# Side-chain changes in a minibinder against a nucleotidyltransferase domain protein

The target was a polymerase beta nucleotidyltransferase domain-containing protein from Methanomassiliicoccales.

Target sequence: MALAIRSNENVSRLADAVLPLVSKYHIEKVWLFGSRARGTEHESSDFDVCILPSEQFSFSDYYYFEKELSEILNSEVHVMTRGALESEHDQFYNNVVRDEVLVYG

Starting minibinder: MSEKELEFYKYRKFDKSLNKAMRIIREELIASGNKAEYSEEELEKIANKAYEAFKKEVEDLVTEEELEWMRKKALFEAKKMAQ

This is the structural model for those sequences.
Amino acid sequence: MALAIRSNENVSRLADAVLPLVSKYHIEKVWLFGSRARGTEHESSDFDVCILPSEQFSFSDYYYFEKELSEILNSEVHVMTRGALESEHDQFYNNVVRDEVLVYG
Amino acid sequence: MSEKELEFYKYRKFDKSLNKAMRIIREELIASGNKAEYSEEELEKIANKAYEAFKKEVEDLVTEEELEWMRKKALFEAKKMAQ
């Protein structure tokens, strides 16, 4: 139990980091994907993040959400919208859906 | 049109352009054969094609800082999708 929690603390780190941001930036759901979701990251790996925004979501929300999240996590952050992810159901999409972990919503 | 409605309109235009840019990257990788390895130059070329398509649609609606952010993002996405 303790080892499993430590091996993917990225989920709780991301969940804690987004909690103060989601209402401010009009975000309904957040997923973690990529190496940090798989537990195969190294220290300098980015956070790969997918979001489902609400209809109030603006361009400035997208820009500032990514910027603030990166500052909170002290890491490179890659934010992709659900719409962009789902615009093509290719191998990249399959890999993201395979690995993704819902962390908010 | 209120300021909120204008911002929502700008986002929807950006969102459509972003979706197209991401599709361009994926299509270019497929067209090149989904190689096991791409050079930095190859990924930069793919990313720039996607970025230029995006810029053409939204450059009058975003700041220069936001455009530079999207340039970096396109390259980052190309690298992610290529692995």

All structures and outcomes described here came from computational prediction, and no affinity was measured.

Variant 1. F14L/M22I was predicted to diminish binding sharply relative to the starting design, the initial template. Both positions lay on binder helix 1, where F14 had rested against target F59 and Y62, and M22 against target M80 and A84. The variant could not be placed reliably. A smaller or differently branched side chain may have spoiled either hydrophobic fit.

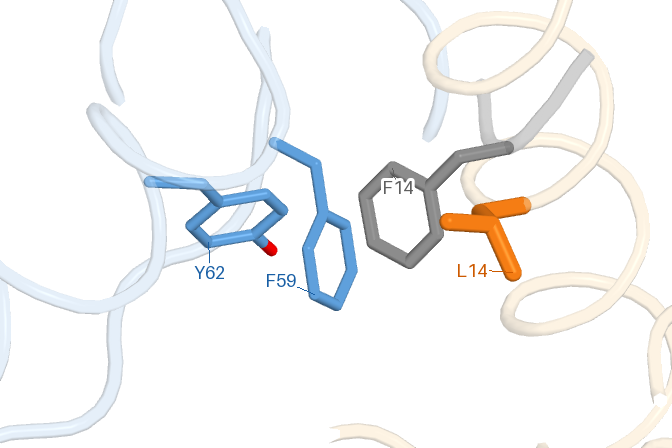
Binder F14L beside target F59 and Y62, with the old side chain gray, the new one orange and target residues blue. The close-ups each come from a single predicted structure, whose polar contacts are dashed; the description keeps to bonds found in a majority of the models.

Variant 2. With D15G/E66L, predicted binding was much weaker. Binder D15 had only grazed target T81, while binder E66, on helix 3, had leaned on target F59. No dependable complex emerged. Glycine could have destabilized helix 1, but its effect could not be separated from that of the leucine.

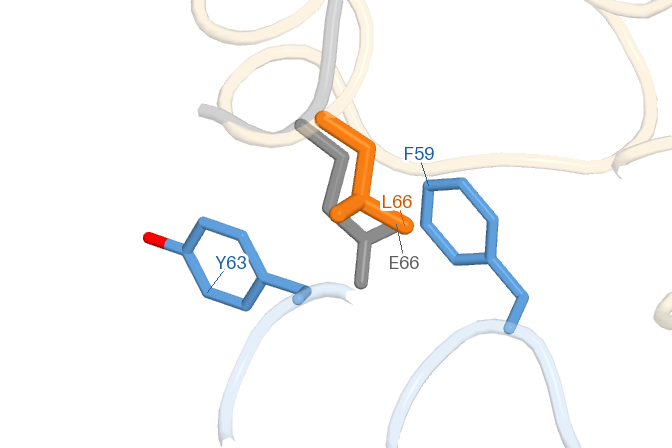
Binder E66L with target F59 and Y63.

Variant 3. N19M/E66I gave weaker predicted binding. Binder M19 lay against target A84 and S87 but lacked the asparagine's hydrogen bond to the A84 backbone, and binder I66 touched target Y63 in place of F59. Elsewhere, binder Y11 and D15 gained contacts, while K73 lost its packing against target Y62 and M81 left target F92. The losses apparently outweighed the gains.

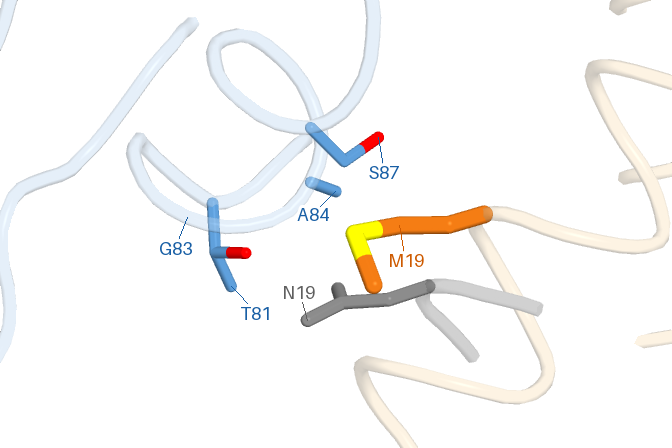
Binder N19M among target T81, G83, A84 and S87.

Variant 4. D15M/F76Y was predicted to boost binding greatly and became the template. Where the aspartate had hardly reached target T81, binder M15 settled against it, plausibly because a longer, uncharged side chain could cover the threonine's methyl group. On helix 3, binder Y76 kept the ring contact with target H78 but lost that with D46. Binder F14 also picked up target S58, and M22 left target M80. Neither change could be credited alone.

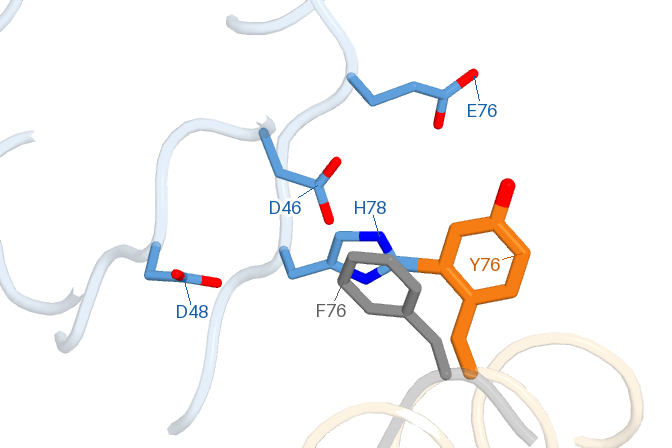
Binder F76Y near target D46, D48, E76 and H78.

Variant 5. Predicted binding fell steeply with Y11F/K73A. Binder F11, on helix 1, retained target E55 and F57, though not S54. The larger loss appeared to be on helix 3, where binder K73 had lain along target Y62, formed a salt bridge with target E66 and hydrogen-bonded to the V79 backbone. Alanine did none of this, making it the likelier cause.

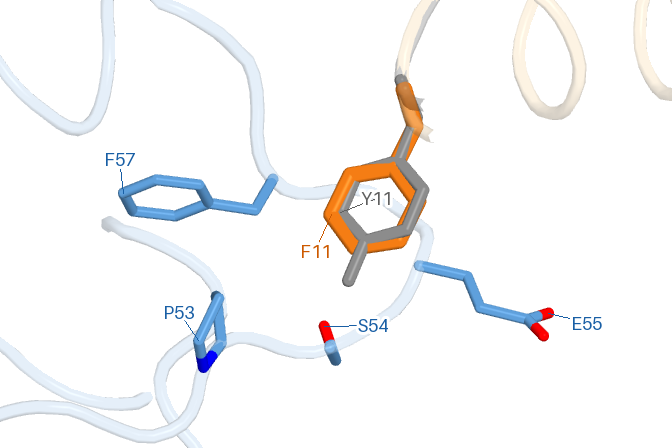
Binder Y11F alongside target P53, S54, E55 and F57.

Variant 6. E66T/W69N made predicted binding far weaker, and the complex was no longer modelled with confidence. Binder E66 had touched target F59, while W69 had spread across target F59, Y62, Y63 and E66, hydrogen-bonding to that glutamate. Asparagine probably could not cover this aromatic patch as an indole did, although the threonine may also have contributed.

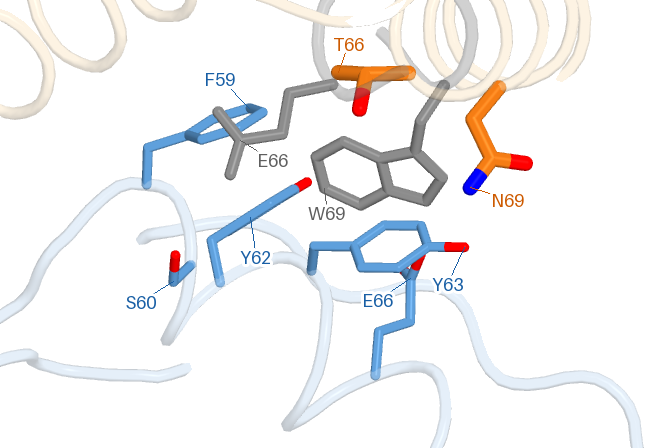
Binder E66T/W69N with target F59, S60, Y62, Y63 and E66.

Variant 7. K73I was predicted to diminish binding severely. No reliable binding mode remained, and here the effect belonged to a single position. Isoleucine offered hydrocarbon for target Y62 but no amino group for target E66 or the V79 backbone. Together with the alanine in variant 5, this suggested that the site needed lysine's reach and charged tip.

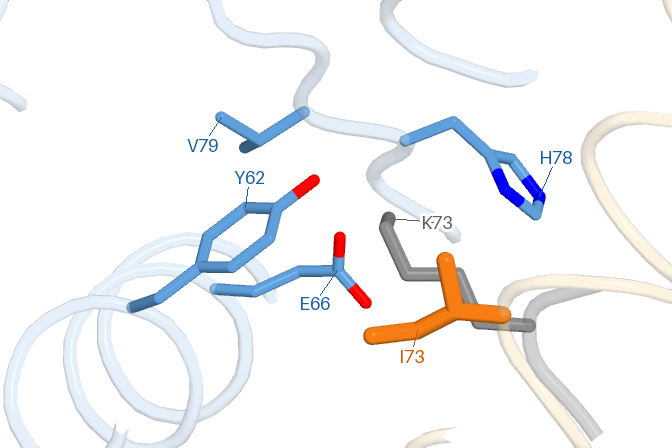
Binder K73I with target Y62, E66, H78 and V79.

Variant 8. R23T left predicted binding essentially unchanged. Binder R23, on helix 1, had merely brushed target S87 and E88, and the threonine made a hydrogen bond to S87. A polar bond at the rim may have gained little over a bond to water. The template kept its arginine.

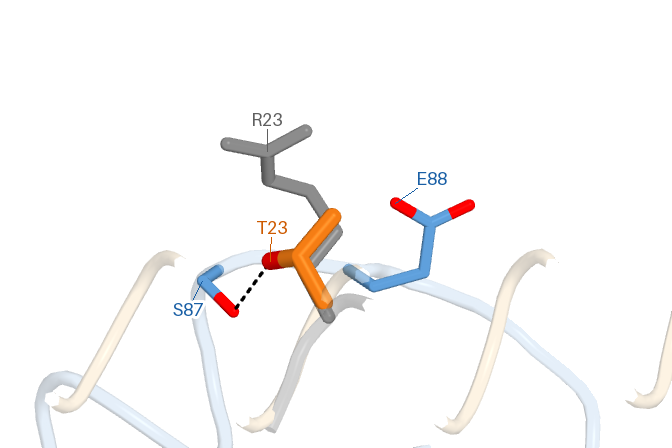
Binder R23T next to target S87 and E88.

Variant 9. For M81Y, predicted binding was much weaker. Near the end of helix 3, binder M81 had rested on target F92, and the tyrosine kept that contact while adding target M80. The contacts therefore did not explain the result. Perhaps a rigid ring with a polar hydroxyl suited this hydrophobic spot less well than a flexible methionine.

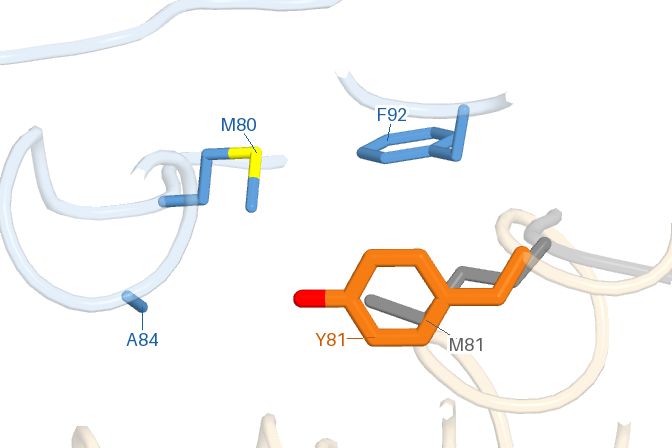
Binder M81Y near target M80, A84 and F92.

Variant 10. M22L/E65M brought a large drop in predicted binding, with no trustworthy placement of the binder. Binder M22 had contacted target A84, and E65, on helix 3, had both lain against target Y63 and hydrogen-bonded to it. Methionine would be a poor replacement for that acceptor. As in variant 1, a branched residue at position 22 may also have fitted badly, but neither variant isolated it.

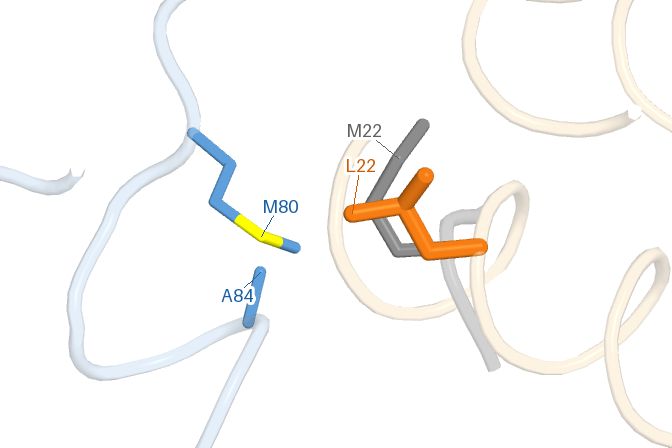
Binder M22L beside target M80 and A84.

Variant 11. E66A was predicted to diminish binding greatly, and its position on the target was uncertain. Binder E66 had simply rested against target F59, a contact that hardly explained so large an effect. Every replacement tried there had accompanied a setback, so the glutamate's length and polarity may both have helped seat helix 3.

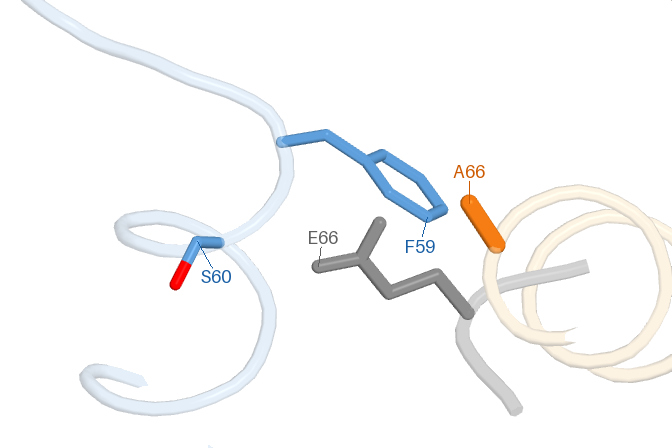
Binder E66A next to target F59 and S60.

Variant 12. With F14S, predicted binding was far weaker. The binder's phenyl ring had covered target F57, S58, F59 and Y62, whereas serine scarcely reached F59. New contacts from binder Y11 to the target S54 backbone and from M15 to target F57 did not compensate. This aromatic cluster seemed to require a large nonpolar partner, consistent with the leucine in variant 1.

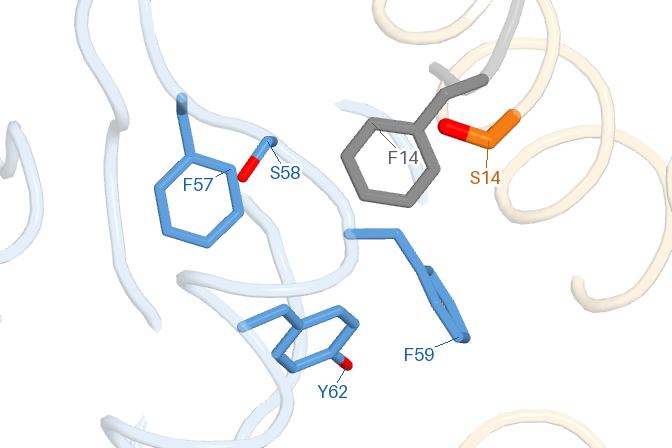
Binder F14S with target F57, S58, F59 and Y62.

Variant 13. F8N/R26L weakened predicted binding markedly. On helix 1, binder F8 had lain against target E55, while N8 only skimmed F57. Binder R26 had hydrogen-bonded to the backbone of target A84, L85 and E88 and formed a salt bridge with D90; leucine found no lasting partner. The binder shifted, and its R23 paired with target E88. Loss of the arginine's polar network was a plausible cause, though not an isolated one.

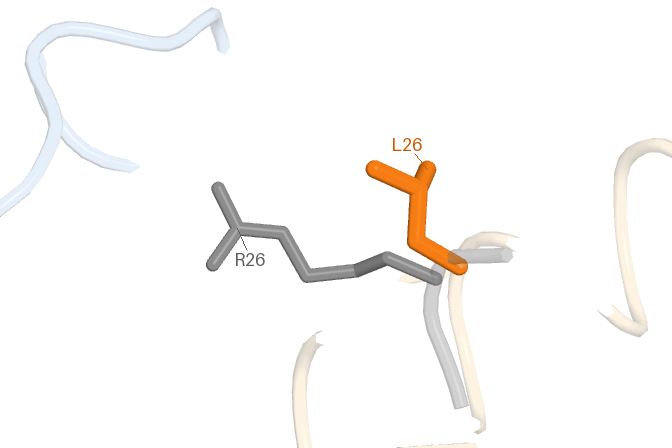
Binder R26L, with no target residues drawn.

Variant 14. F8Y/V62K was predicted to diminish binding substantially. The contacts gave no clear reason, since binder Y8 still met target E55 and K62, in the loop before helix 3, still met target F59. Placing a charge beside that phenyl ring may have been costly, but the added hydroxyl at position 8 could not be excluded.

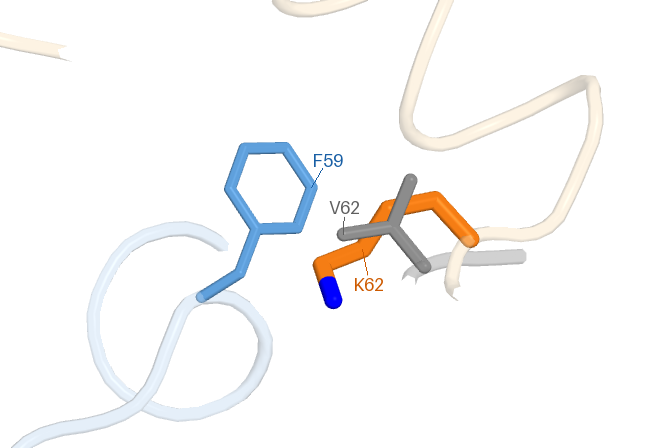
Binder V62K beside target F59.

Variant 15. Predicted binding was stronger with N19I/M70I, and both changes entered the template. Binder I19 gave up the contact with target G83 and the hydrogen bond to the A84 backbone, lying against S87 instead. On helix 3, I70 lacked the methionine's contact with target F59. The binder shifted, bringing K10 and Y11 onto target F59 while F14 left F57 and S58. The benefit may have come from this reseating, since methionine at position 19 had also reached S87 in variant 3 without an overall gain.

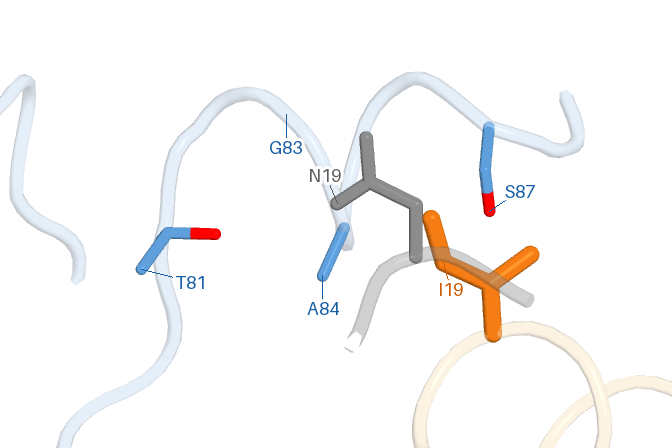
Binder N19I among target T81, G83, A84 and S87.

Variant 16. Y11I/F14L led to much weaker predicted binding. Binder Y11 had spanned target F57, S58 and F59, but isoleucine held only S58; L14 kept target F59 and lost Y62. The binder moved again, and although its L18 came onto target F59 and Y62, its K10 and I19 lost their partners. Smaller aliphatic side chains seemed poor substitutes for the rings on this face.

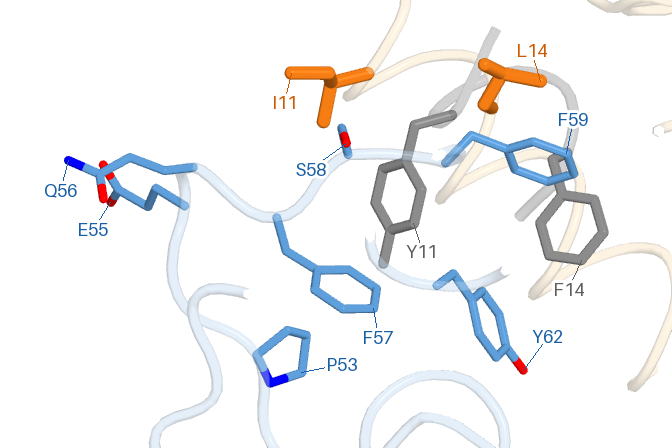
Binder Y11I/F14L with target residues including F57, S58, F59 and Y62.

Variant 17. E77V was predicted to boost binding and was carried into the template. On helix 3, binder E77 had made only glancing contact with target M80 and F92, whereas valine sat against M80. Binder M22 and Y76 also closed onto that methionine, and R23 formed a salt bridge with target E88. Replacing a carboxylate with a compact nonpolar group probably let this hydrophobic patch pack more closely.

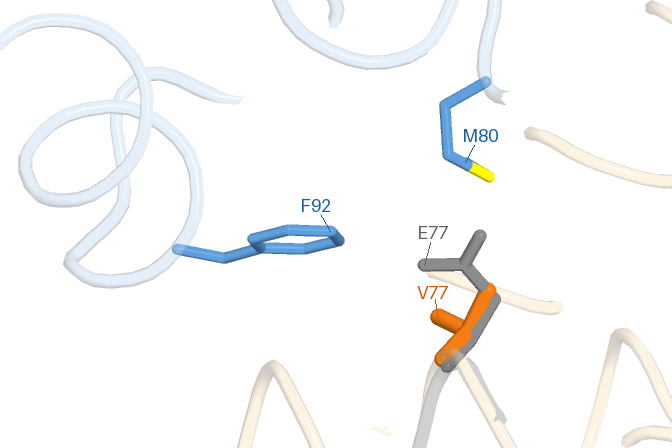
Binder E77V near target M80 and F92.

Variant 18. K80R made no appreciable difference to predicted binding, so the lysine stayed. At this position late in binder helix 3, either side chain formed a salt bridge with target D48 and lay against target F92. A long, positively charged residue appeared sufficient, with no advantage from the guanidinium group.

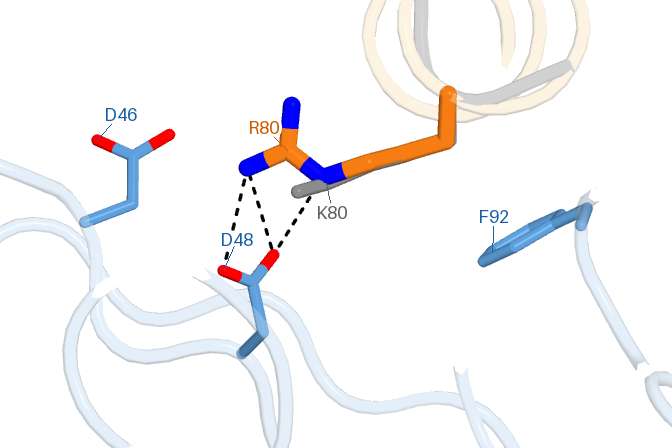
Binder K80R with target D46, D48 and F92.

Variant 19. With S17Y/Y76R, predicted binding was weaker. Position 17, on binder helix 1, had no persistent target contact before or after. Binder Y76 had hydrogen-bonded to target D48 and rested against D48, H78 and M80. Arginine made a salt bridge with target E76 and a hydrogen bond to H78, but left D48 and M80, and binder V77 also lost target M80. The new polar contacts may not have repaid the lost packing, although an effect of Y17 remained possible.

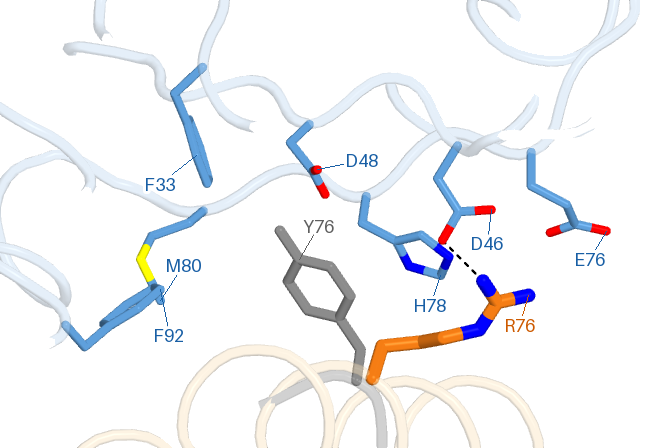
Binder Y76R with target residues including D48, E76, H78 and M80.

The best design overall was variant 17, which carried D15M/N19I/M70I/F76Y/E77V. Its interface was modelled with confidence, and its predicted binding was far stronger than that of the starting design.

Final sequence: MSEKELEFYKYRKFMKSLIKAMRIIREELIASGNKAEYSEEELEKIANKAYEAFKKEVEDLVTEEELEWIRKKALYVAKKMAQ

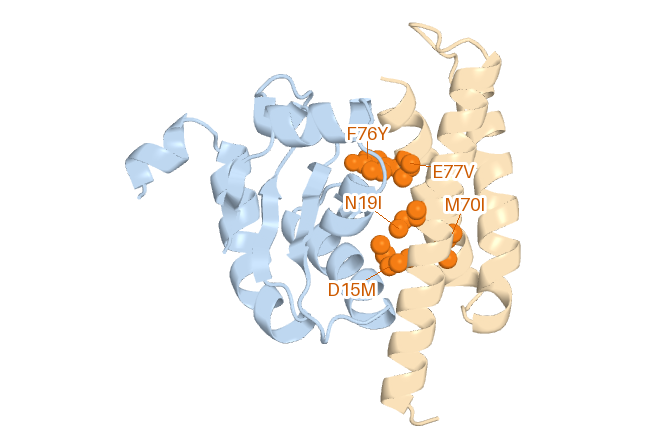
The whole final complex, with the target pale blue, the binder pale orange and side chains that differ from the start as orange spheres.

The predictions favored a binder that covered the target's aromatic patch of F57, F59, Y62 and Y63 with large rings, supplied by binder Y11, F14 and W69. The evidence was most direct for F14, which was changed alone. Around those rings, the preferred designs kept a nonpolar V62 and glutamates at binder positions 65 and 66. Binder K73 provided a long, charged side chain that reached target Y62, E66 and the V79 backbone together.

At the target's second patch, around M80, T81, A84 and F92, the predictions favored nonpolar binder residues: methionines at 15, 22 and 81 and a compact valine at 77, flanked by I19 and Y76. Of these, M15 and Y76 arrived together, as did I19 and I70, so their individual worth remained uncertain. Positive side chains suited the acidic edges, with binder R26 facing target E88 and either lysine or arginine at 80 facing target D48.

The models argued against shrinking the binder's aromatic residues, replacing K73, trimming binder E66 to alanine or putting tyrosine at 81. With less certainty, they also disfavored removing R26, branching at 22 and placing a positive charge at 62 or 76. An added hydrogen bond or salt bridge was not in itself a sign of stronger predicted binding.